User: The binder covers a largely hydrophobic surface of a Flavobacteriaceae cell division protein, where helical, strand and loop residues meet.

Target sequence: MSIIHLETIINAPLAAVFKLSLNIDFHMQSMDQSQEKAIAGVTSGYIKKGETVTWRGKHFGLWLTHTSLITEYKPYTSFVDEMTNGRFKSFHHKHIFTDQNGGTKMQDIITYKTPYGLAGDFFDKTVLYNYLTRLIKKRNAHLKYTLENGGDSAFAKA

Starting minibinder: DDPDDDEETRRAKAEARRLAFIVAMGDNNDPGLAERQDRKLERLLRRAPPKARRLVRLVRKLARAIARRFAAQ

Predicted structure:
Amino acid sequence: MSIIHLETIINAPLAAVFKLSLNIDFHMQSMDQSQEKAIAGVTSGYIKKGETVTWRGKHFGLWLTHTSLITEYKPYTSFVDEMTNGRFKSFHHKHIFTDQNGGTKMQDIITYKTPYGLAGDFFDKTVLYNYLTRLIKKRNAHLKYTLENGGDSAFAKA
Amino acid sequence: DDPDDDEETRRAKAEARRLAFIVAMGDNNDPGLAERQDRKLERLLRRAPPKARRLVRLVRKLARAIARRFAAQ
């Protein structure tokens, strides 16, 4: 079992950061390197508690699918997505938002297990942990850039 | 990824990581999967630039460990 804990300071209102983090169209835009596409469930707009989205993306030269369910939702405070189908044994991602003097502190706590015990742990320590960490950091950097430059208005109508 | 790696080294490392993913995270209804990836890793090791060989050997250890696990079930 591995835990990734990331902190990102975004100079933008908490409400805007929180909302954009739930936008499916933004997620696809922010993950263009893996060519992520929502193929089932909520495929555009904002995802809500109890809803799912199935992602198809290219990772390690392979097209993979991953279905996330929003299991917890506290408006403008936190939400959780959990894998219901995918290549992990388990995958749990908590998103936490706190006001920080006119900006927002966004925390990502990702807890996951690989499917093959010791062998999966070896892959995780040598490849997967670093890959996932970089992937989420890139998403977070794109989110920060978009919100600090007013680009979230492109997603407001949904 | 080491920014100083040449293209041949980057390709070898990327291939090793792809084979590692297939072995560790791939669809698991194929009991021979890990052995087949290990054979691909053996061929890669013979051709890999020096800077990529450690990663290839580590991934081979992974493939062999998983293959042994399926053999023991």
């Amino acid at each position: 079992m591995s835990i990734i804990h990331l902190e990102t300071i975004i100079n933008a209102p908490l409400a805007a950061v929180f909302k954009l983090s739930l936008n499916i169209d933004f997620h696809m835009q922010s993950m263009d390197q893996s060519q992520e596409k929502a193929i089932a469930g909520v495929t555009s707009g904002y995802i809500k508690k109890g809803e799912t989205v199935t992602w198809r993306g290219k990772h390690f030269g392979l097209w993979l699918t991953h279905t996330s369910l929003i299991t917890e939702y506290k408006p403008y405070t936190s939400f959780v997505d959990e894998m219901t189908n995918g290549r992990f044994k388990s995958f749990h991602h908590k998103h936490i938002f706190t006001d920080q003097n006119g900006g927002t502190k966004m925390q990502d706590i990702i807890t996951y297990k690989t499917p093959y015990g010791l062998a999966g742990d070896f892959f995780d320590k040598t490849v997967l942990y670093n890959y996932l960490t970089r992937l989420i950091k890139k998403r977070n950097a794109h989110l920060k850039y978009t919100l600090e430059n007013g680009g979230d208005s492109a997603f407001a109508k949904a | 990824d080491d920014p100083d790696d040449d293209e041949e080294t980057r390709r070898a490392k990327a291939e090793a990581r792809r084979l590692a993913f297939i072995v560790a995270m791939g669809d698991n209804n194929d009991p021979g999967l890990a052995e087949r990836q290990d054979r691909k890793l053996e061929r890669l090791l013979r051709r890999a630039p020096p800077k990529a060989r450690r990663l290839v050997r580590l991934v081979r250890k992974l493939a062999r460990a998983i293959a042994r696990r399926f053999a023991a079930q």

How does it sit there?

Advisor: Binder helix 1 lies against target Phe60, Leu62, Arg87, Phe123 and Val127, while helix 3 covers target Tyr116, Ala119 and Phe122. All structures and binding effects here are computed, not measured. Each design is built on and compared with the template, the best so far.

User: In binder helix 1, Arg18 touches target Phe60, and Ile22 target Leu62. How does Arg18→Leu/Ile22→Met change predicted affinity?

Advisor: It falls. No reliable pose emerges, so contacts cannot explain why.

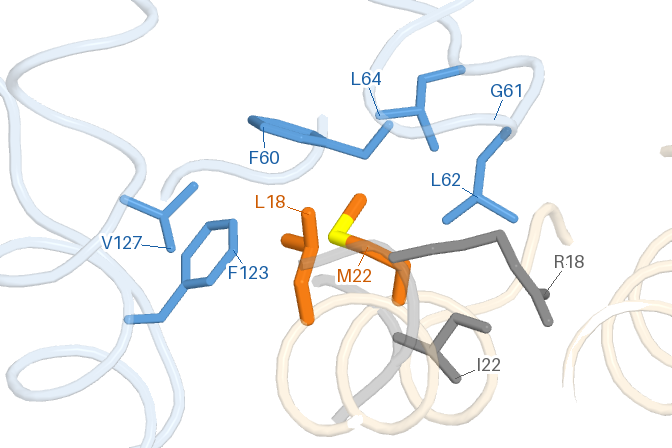
Arg18→Leu/Ile22→Met near target Phe60 and Leu62, with old side chains gray, new ones orange and target residues blue. Throughout, dashed lines are the polar contacts of just the one model drawn; the text goes by what most predictions agree on, which may be fewer bonds.

User: Binder Phe21 nestles among target Phe60, Leu62, Leu64 and Phe123. Is Arg18→Ile/Phe21→Trp predicted to bind more tightly?

Advisor: No, less tightly, and its placement is uncertain. Tryptophan may be too bulky, or losing Arg18 against target Phe60 may matter.

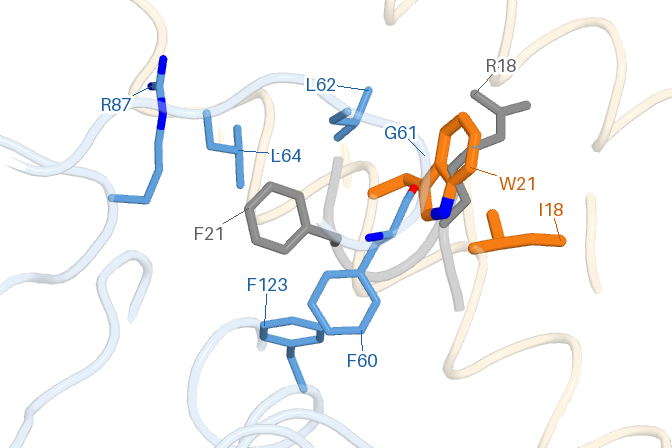
Arg18→Ile/Phe21→Trp near target Phe60, Leu64 and Phe123.

User: In helix 3, Ile66 and Phe70 touch target Tyr116, with Ile66 also reaching Ala119. Does Ile66→Ala/Phe70→Gln tighten or loosen the modelled complex?

Advisor: It tightens the complex and becomes the template. Neither new residue keeps a steady contact, and binder Asn28 loses its hydrogen bond to target Tyr116, so the contacts leave this gain unexplained.

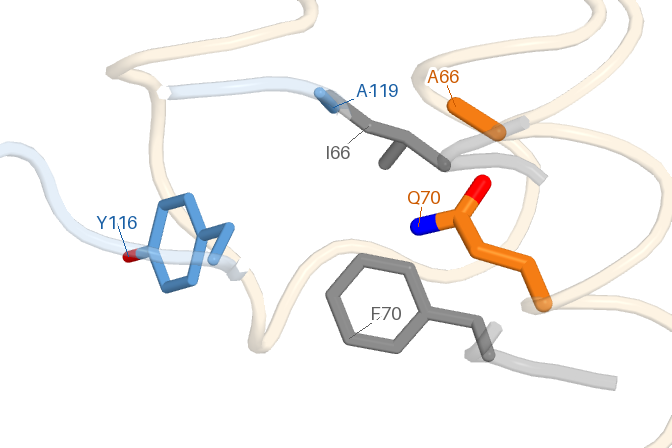
Ile66→Ala/Phe70→Gln near target Tyr116 and Ala119.

User: Binder loop residue Asn28 rests on target Tyr116, while Ala66 has no steady partner. Is Asn28→Pro/Ala66→Ile a predicted gain in affinity?

Advisor: Yes, a large one, making this the template. The pose shifts: Pro28 meets target Arg87, Ile66 meets Tyr116, Phe21 adds target His59 and Tyr131, and Ala24 forms a backbone hydrogen bond to Arg87. Proline may stiffen the loop while isoleucine restores packing, but their contributions are not separated.

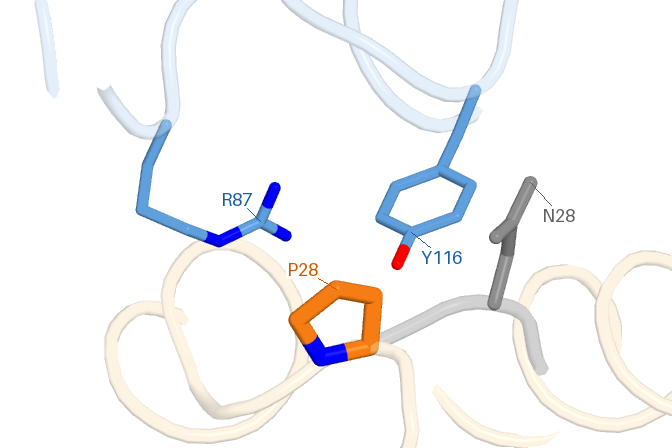
Asn28→Pro near target Arg87 and Tyr116.

User: Pro28→Asp/Ile66→Val replaces those partners of target Arg87 and Tyr116. What is the predicted binding consequence, briefly?

Advisor: A steep decline. Asp28 makes a backbone hydrogen bond to target Tyr116, Val66 only grazes Ala119, and the shifted binder loses Phe21's added contacts. A looser loop or reduced packing could be responsible.

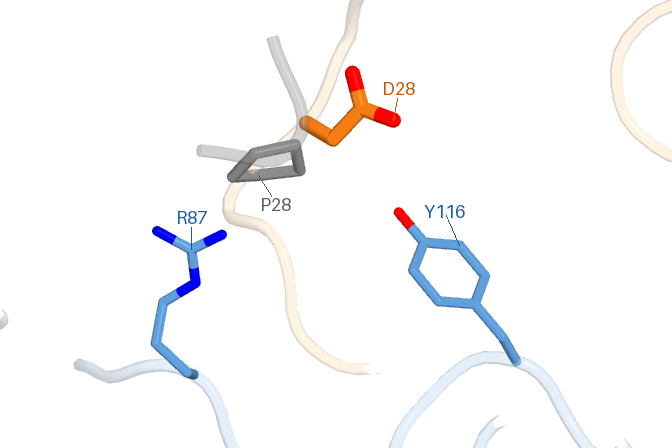
Pro28→Asp near target Arg87 and Tyr116.

User: Binder Leu62 touches target Ala119, Phe122 and Phe123, and Gln70 hydrogen-bonds to target Tyr116. What happens to predicted affinity with Leu62→Val/Gln70→Tyr?

Advisor: It holds about steady, so the template stays. Val62 keeps both phenylalanines and Tyr70 leans on Tyr116, perhaps offsetting the lost hydrogen bond.

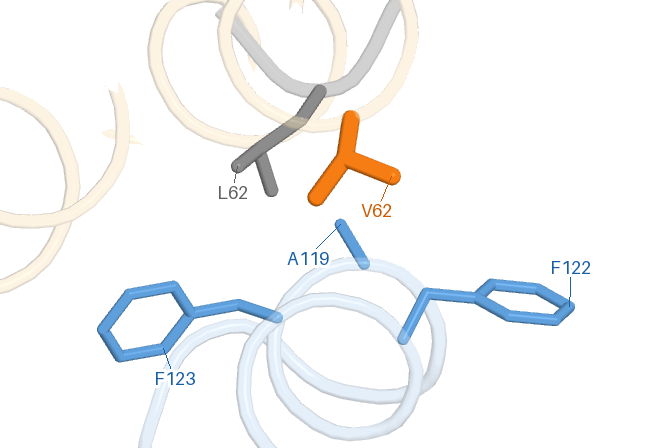
Leu62→Val near target Ala119, Phe122 and Phe123.

User: Binder loop residue Gly26 makes a backbone hydrogen bond to target Arg87. Is Gly26→Tyr/Gln70→Trp expected to bind more tightly?

Advisor: No, far less tightly, with no dependable pose. The loop may need glycine's flexibility, though replacing Gln70 beside target Tyr116 could also contribute.

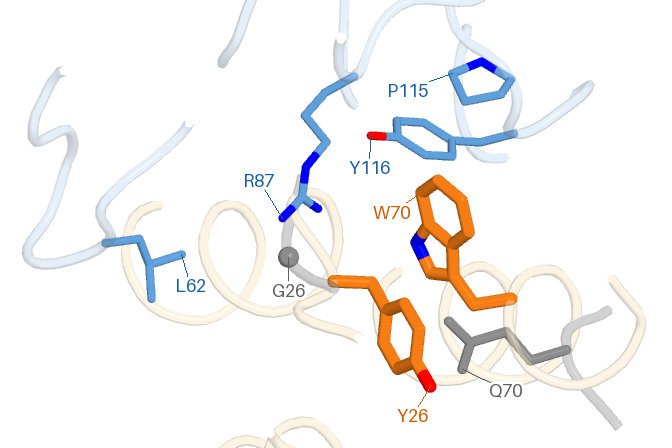
Gly26→Tyr/Gln70→Trp near target Arg87 and Tyr116.

User: In helix 1, Ala20 grazes target Phe123 and Val127. Met25 touches target Phe123 and Arg87, with a backbone hydrogen bond to the latter. Does Ala20→Trp/Met25→Asp tighten or loosen the modelled complex?

Advisor: It loosens it greatly, leaving placement uncertain. Burying a charge is probably costly, and tryptophan may crowd the interface.

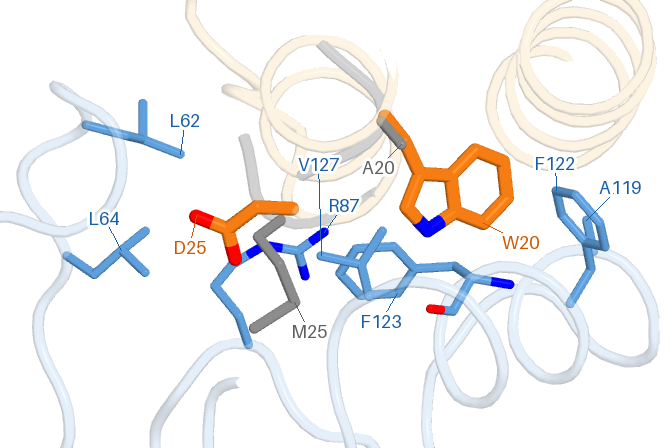
Ala20→Trp/Met25→Asp laid onto the template's pose, near target Arg87 and Phe123.

User: Binder Ala24 touches target Phe123 and bonds through its backbone to Arg87, while Arg18 lies on target Phe60. Does Arg18→Leu/Ala24→Met gain predicted affinity?

Advisor: No, it loses a great deal. Both positions keep their contacts and Met24 adds target Tyr116, but Gln70's hydrogen bond to that tyrosine disappears. Position 24 may have little spare room.

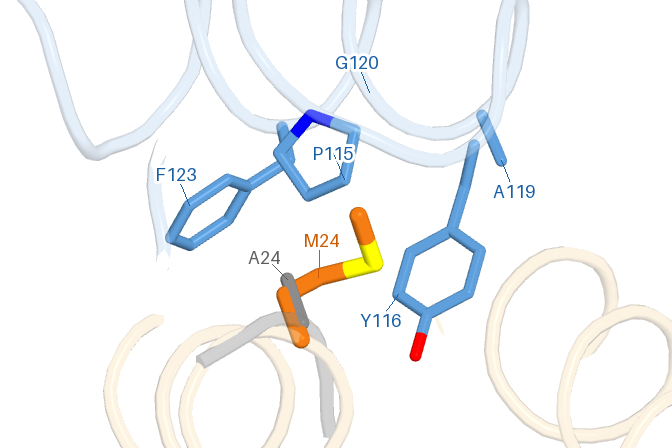
Ala24→Met near target Tyr116 and Phe123.

User: Ala20→Leu/Phe21→Asn changes a light contact with target Phe123 and the ring lodged among target Phe60, Phe123 and Tyr131. What is the predicted effect, in brief?

Advisor: A large decline, without a trustworthy pose. Small, polar asparagine probably cannot fill that aromatic pocket.

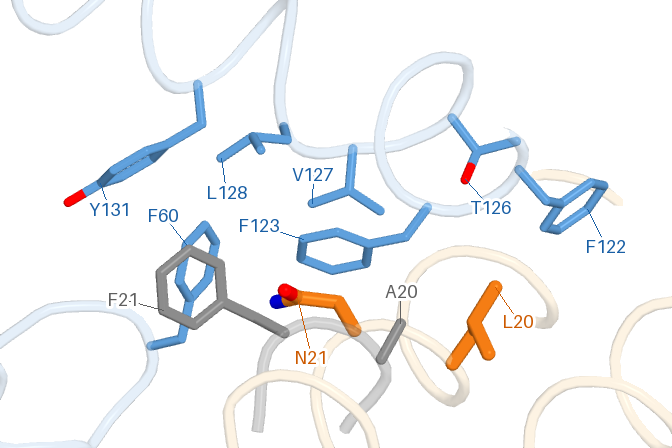
Ala20→Leu/Phe21→Asn near target Phe60, Phe123 and Tyr131.

User: Ala20→Leu/Gly26→Pro instead pairs that leucine with replacing the glycine bonded to target Arg87. How does predicted affinity respond?

Advisor: It falls sharply. Leu20 meets target Phe123 and Pro26 meets Tyr116, but the pose shifts and Phe21 loses target His59 and Tyr131. Proline may force an unsuitable turn here.

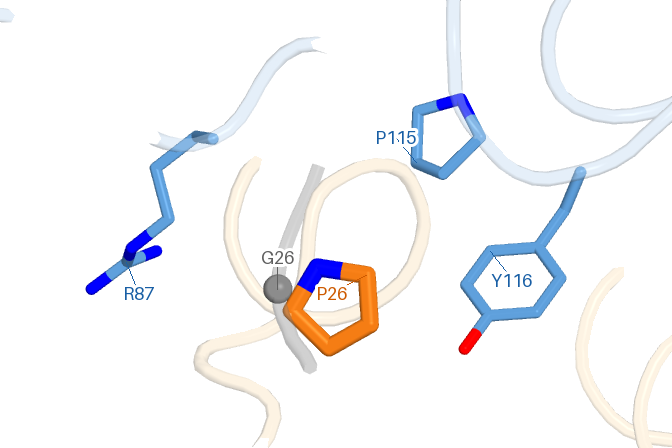
Gly26→Pro near target Arg87 and Tyr116, with the old binder laid onto the new pose.

User: Beside Phe21 in its pocket, binder Ile22 brushes target Phe60 and Leu62. Is Phe21→Arg/Ile22→Ala predicted to bind more tightly?

Advisor: No, far less tightly, and no convincing pose appears. The likeliest cause is a charge entering the hydrophobic pocket.

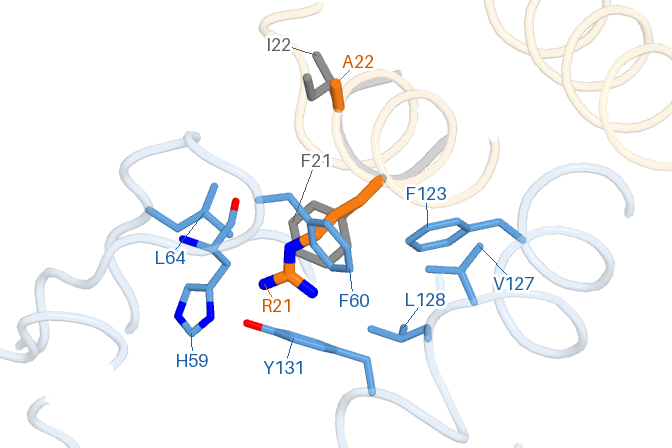
Phe21→Arg/Ile22→Ala laid onto the template's pose, near target Phe60, Phe123 and Tyr131.

User: In helix 1, Arg17 rests on target Val127, which Ala20 skims. Does Arg17→Leu/Ala20→Ile tighten or loosen the computed complex?

Advisor: It loosens it. Leu17 keeps Val127 and Ile20 meets target Phe123, but Ala24's backbone bond to target Arg87 goes. Arginine's polar tip may suit this edge better.

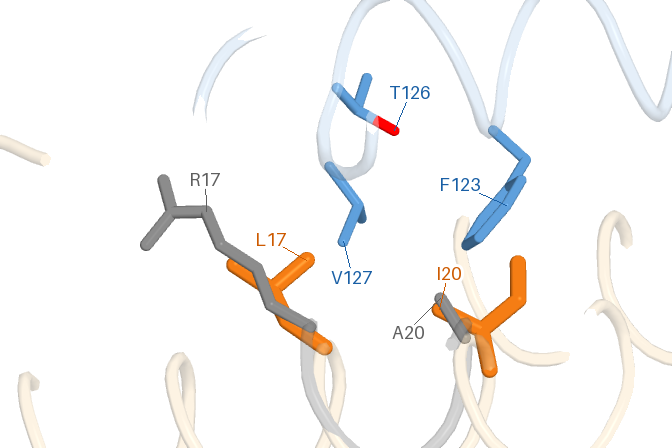
Arg17→Leu/Ala20→Ile near target Phe123, Thr126 and Val127.

User: In binder helix 3, Leu58 and Leu62 both touch target Phe122. Is Leu58→Trp/Leu62→Tyr a predicted gain?

Advisor: No, it reduces predicted affinity. Both rings keep the leucines' partners, so the contacts offer no clear reason.

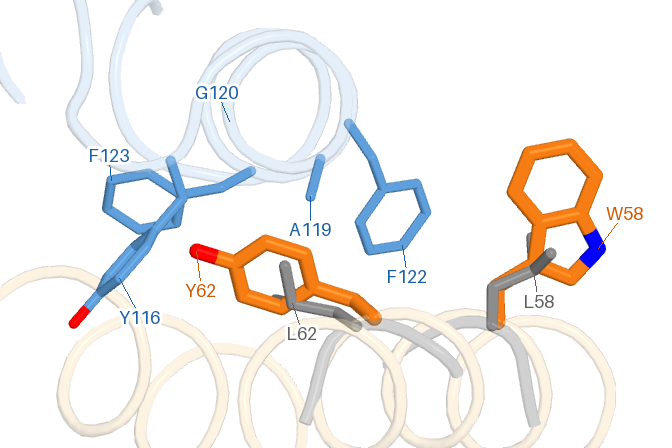
Leu58→Trp/Leu62→Tyr near target Ala119, Phe122 and Phe123.

User: Binder Pro28 lies against target Arg87, and Ala65 in helix 3 just reaches target Ala119. What is predicted for Pro28→Met/Ala65→Val?

Advisor: Decline. Met28 keeps Arg87 and Val65 presses on Ala119, but Gln70 loses its hydrogen bond to target Tyr116. Proline's rigidity may matter more than its contact.

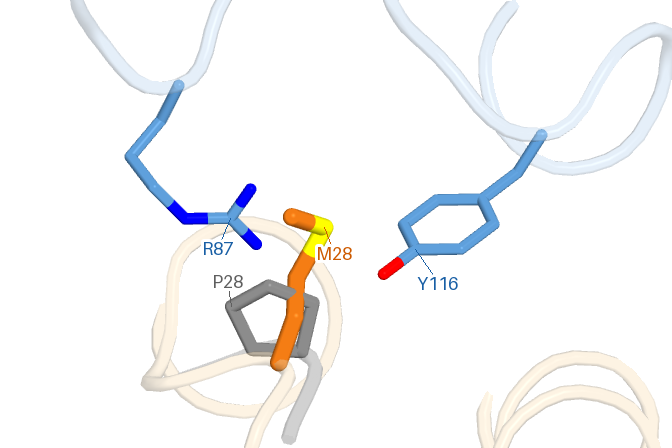
Pro28→Met near target Arg87 and Tyr116.

User: Binder Ala24 touches target Phe123, and Ile66 target Tyr116. How does Ala24→Gln/Ile66→Met change predicted affinity?

Advisor: It drops steeply. Gln24 adds target Pro115 and Met66 adds target Ala119, Gly120 and Phe123, yet binder Phe21, Met25 and Leu62 all lose contacts. The longer side chains may displace their neighbours.

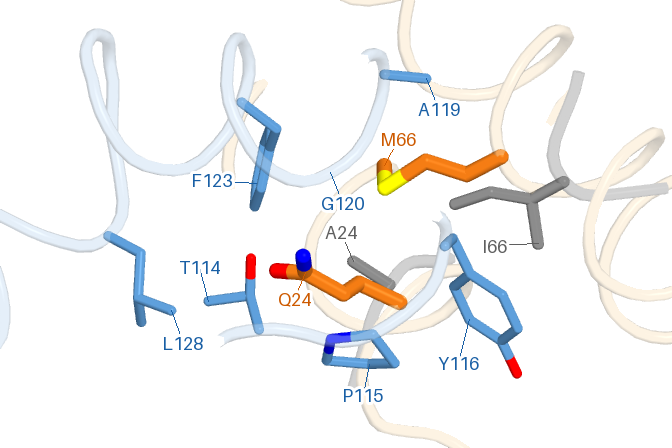
Ala24→Gln/Ile66→Met near target Pro115, Tyr116 and Phe123.

User: Binder Ala20 only brushes target Phe123 and Val127, while binder Leu62 covers Ala119, Phe122 and Phe123. Is Ala20→Leu/Leu62→His predicted to bind more tightly?

Advisor: Yes, and it becomes the template. Leu20 contacts both target phenylalanines, His62 keeps Ala119 and Phe122, and Arg17 gains a hydrogen bond to target Thr126's backbone. Leucine may fill a gap, which would suggest that its earlier partner swaps cause those declines, though histidine may also help.

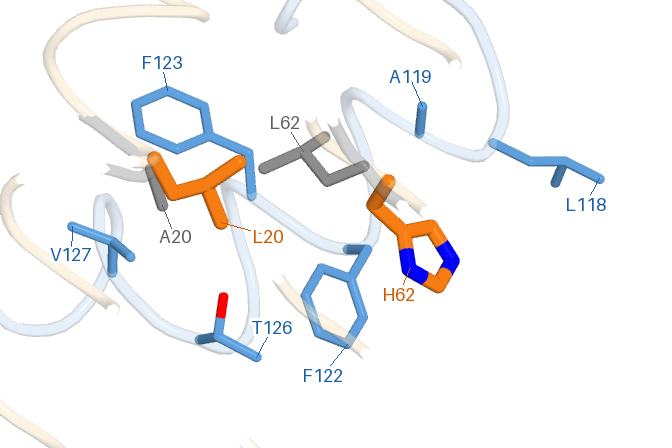
Ala20→Leu/Leu62→His near target Ala119, Phe122 and Phe123.

User: Arg17→Leu/His62→Ile replaces those partners of target Thr126 and Phe122. Does it tighten or loosen the modelled complex?

Advisor: It loosens it. Leu17 keeps target Val127, and Ile62 keeps Ala119 and Phe122. Leucine's side chain cannot hydrogen-bond to Thr126, a plausible cause.

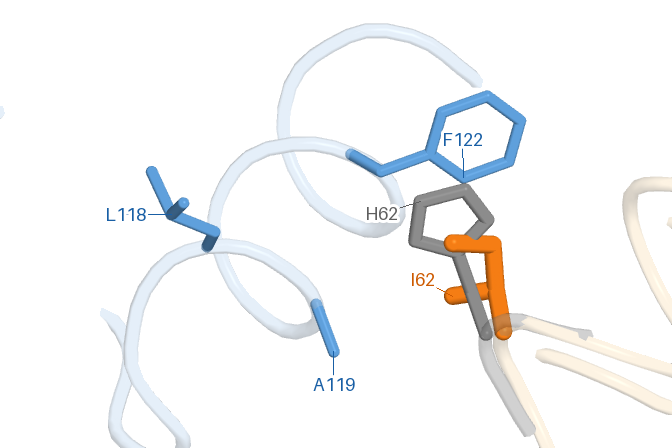
His62→Ile near target Leu118, Ala119 and Phe122.

User: Binder Ala24 and Met25 share target Phe123, and Met25 also touches Leu64 and Arg87. Is Ala24→Thr/Met25→Glu a predicted gain?

Advisor: No, a large loss. Thr24 adds target Tyr116 and Glu25 forms a salt bridge with Arg87, but the pose shifts and binder Gly26 and Pro28 let go of that arginine. The charge pair apparently cannot replace methionine's packing, and threonine may add crowding.

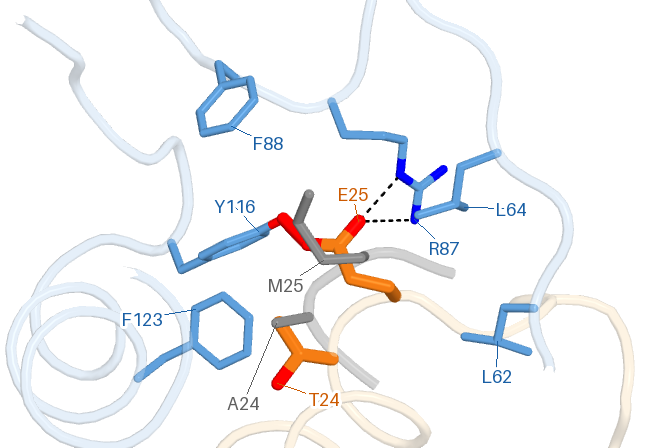
Ala24→Thr/Met25→Glu near target Leu64, Arg87 and Phe123.

User: Which design is best overall?

Advisor: The one carrying Ala20→Leu/Asn28→Pro/Leu62→His/Phe70→Gln, with Ile66 restored. It is predicted to bind far better than the start, with a confidently modelled interface.

Its sequence: DDPDDDEETRRAKAEARRLLFIVAMGDPNDPGLAERQDRKLERLLRRAPPKARRLVRLVRKHARAIARRQAAQ

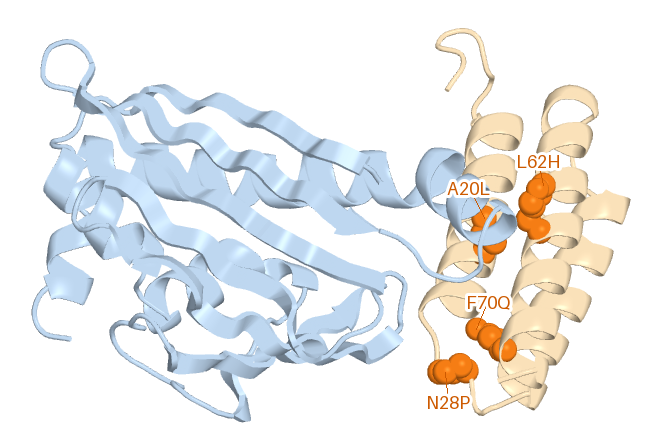
The final complex, with the target pale blue, the binder pale orange and side chains differing from the start as orange spheres.

User: What does this target want from a binder?

Advisor: Because the swaps come in pairs, individual preferences are inferences. The predictions favor a hydrophobic core on helix 1: Phe21 in the target's aromatic pocket, with Leu20, a small Ala24 and Met25 around target Phe123. They favor arginines at binder positions 17 and 18, and a loop presenting Gly26 and Pro28 to target Arg87. On helix 3, Leu58 and His62 cover target Phe122, while Ile66, Arg69 and Gln70 hold target Tyr116; positions 62 and 70 allow some variety.

The predictions disfavor replacing binder Phe21, Gly26 or Pro28, enlarging Ala24, putting an acid at 25, or installing large aromatics at both 58 and 62.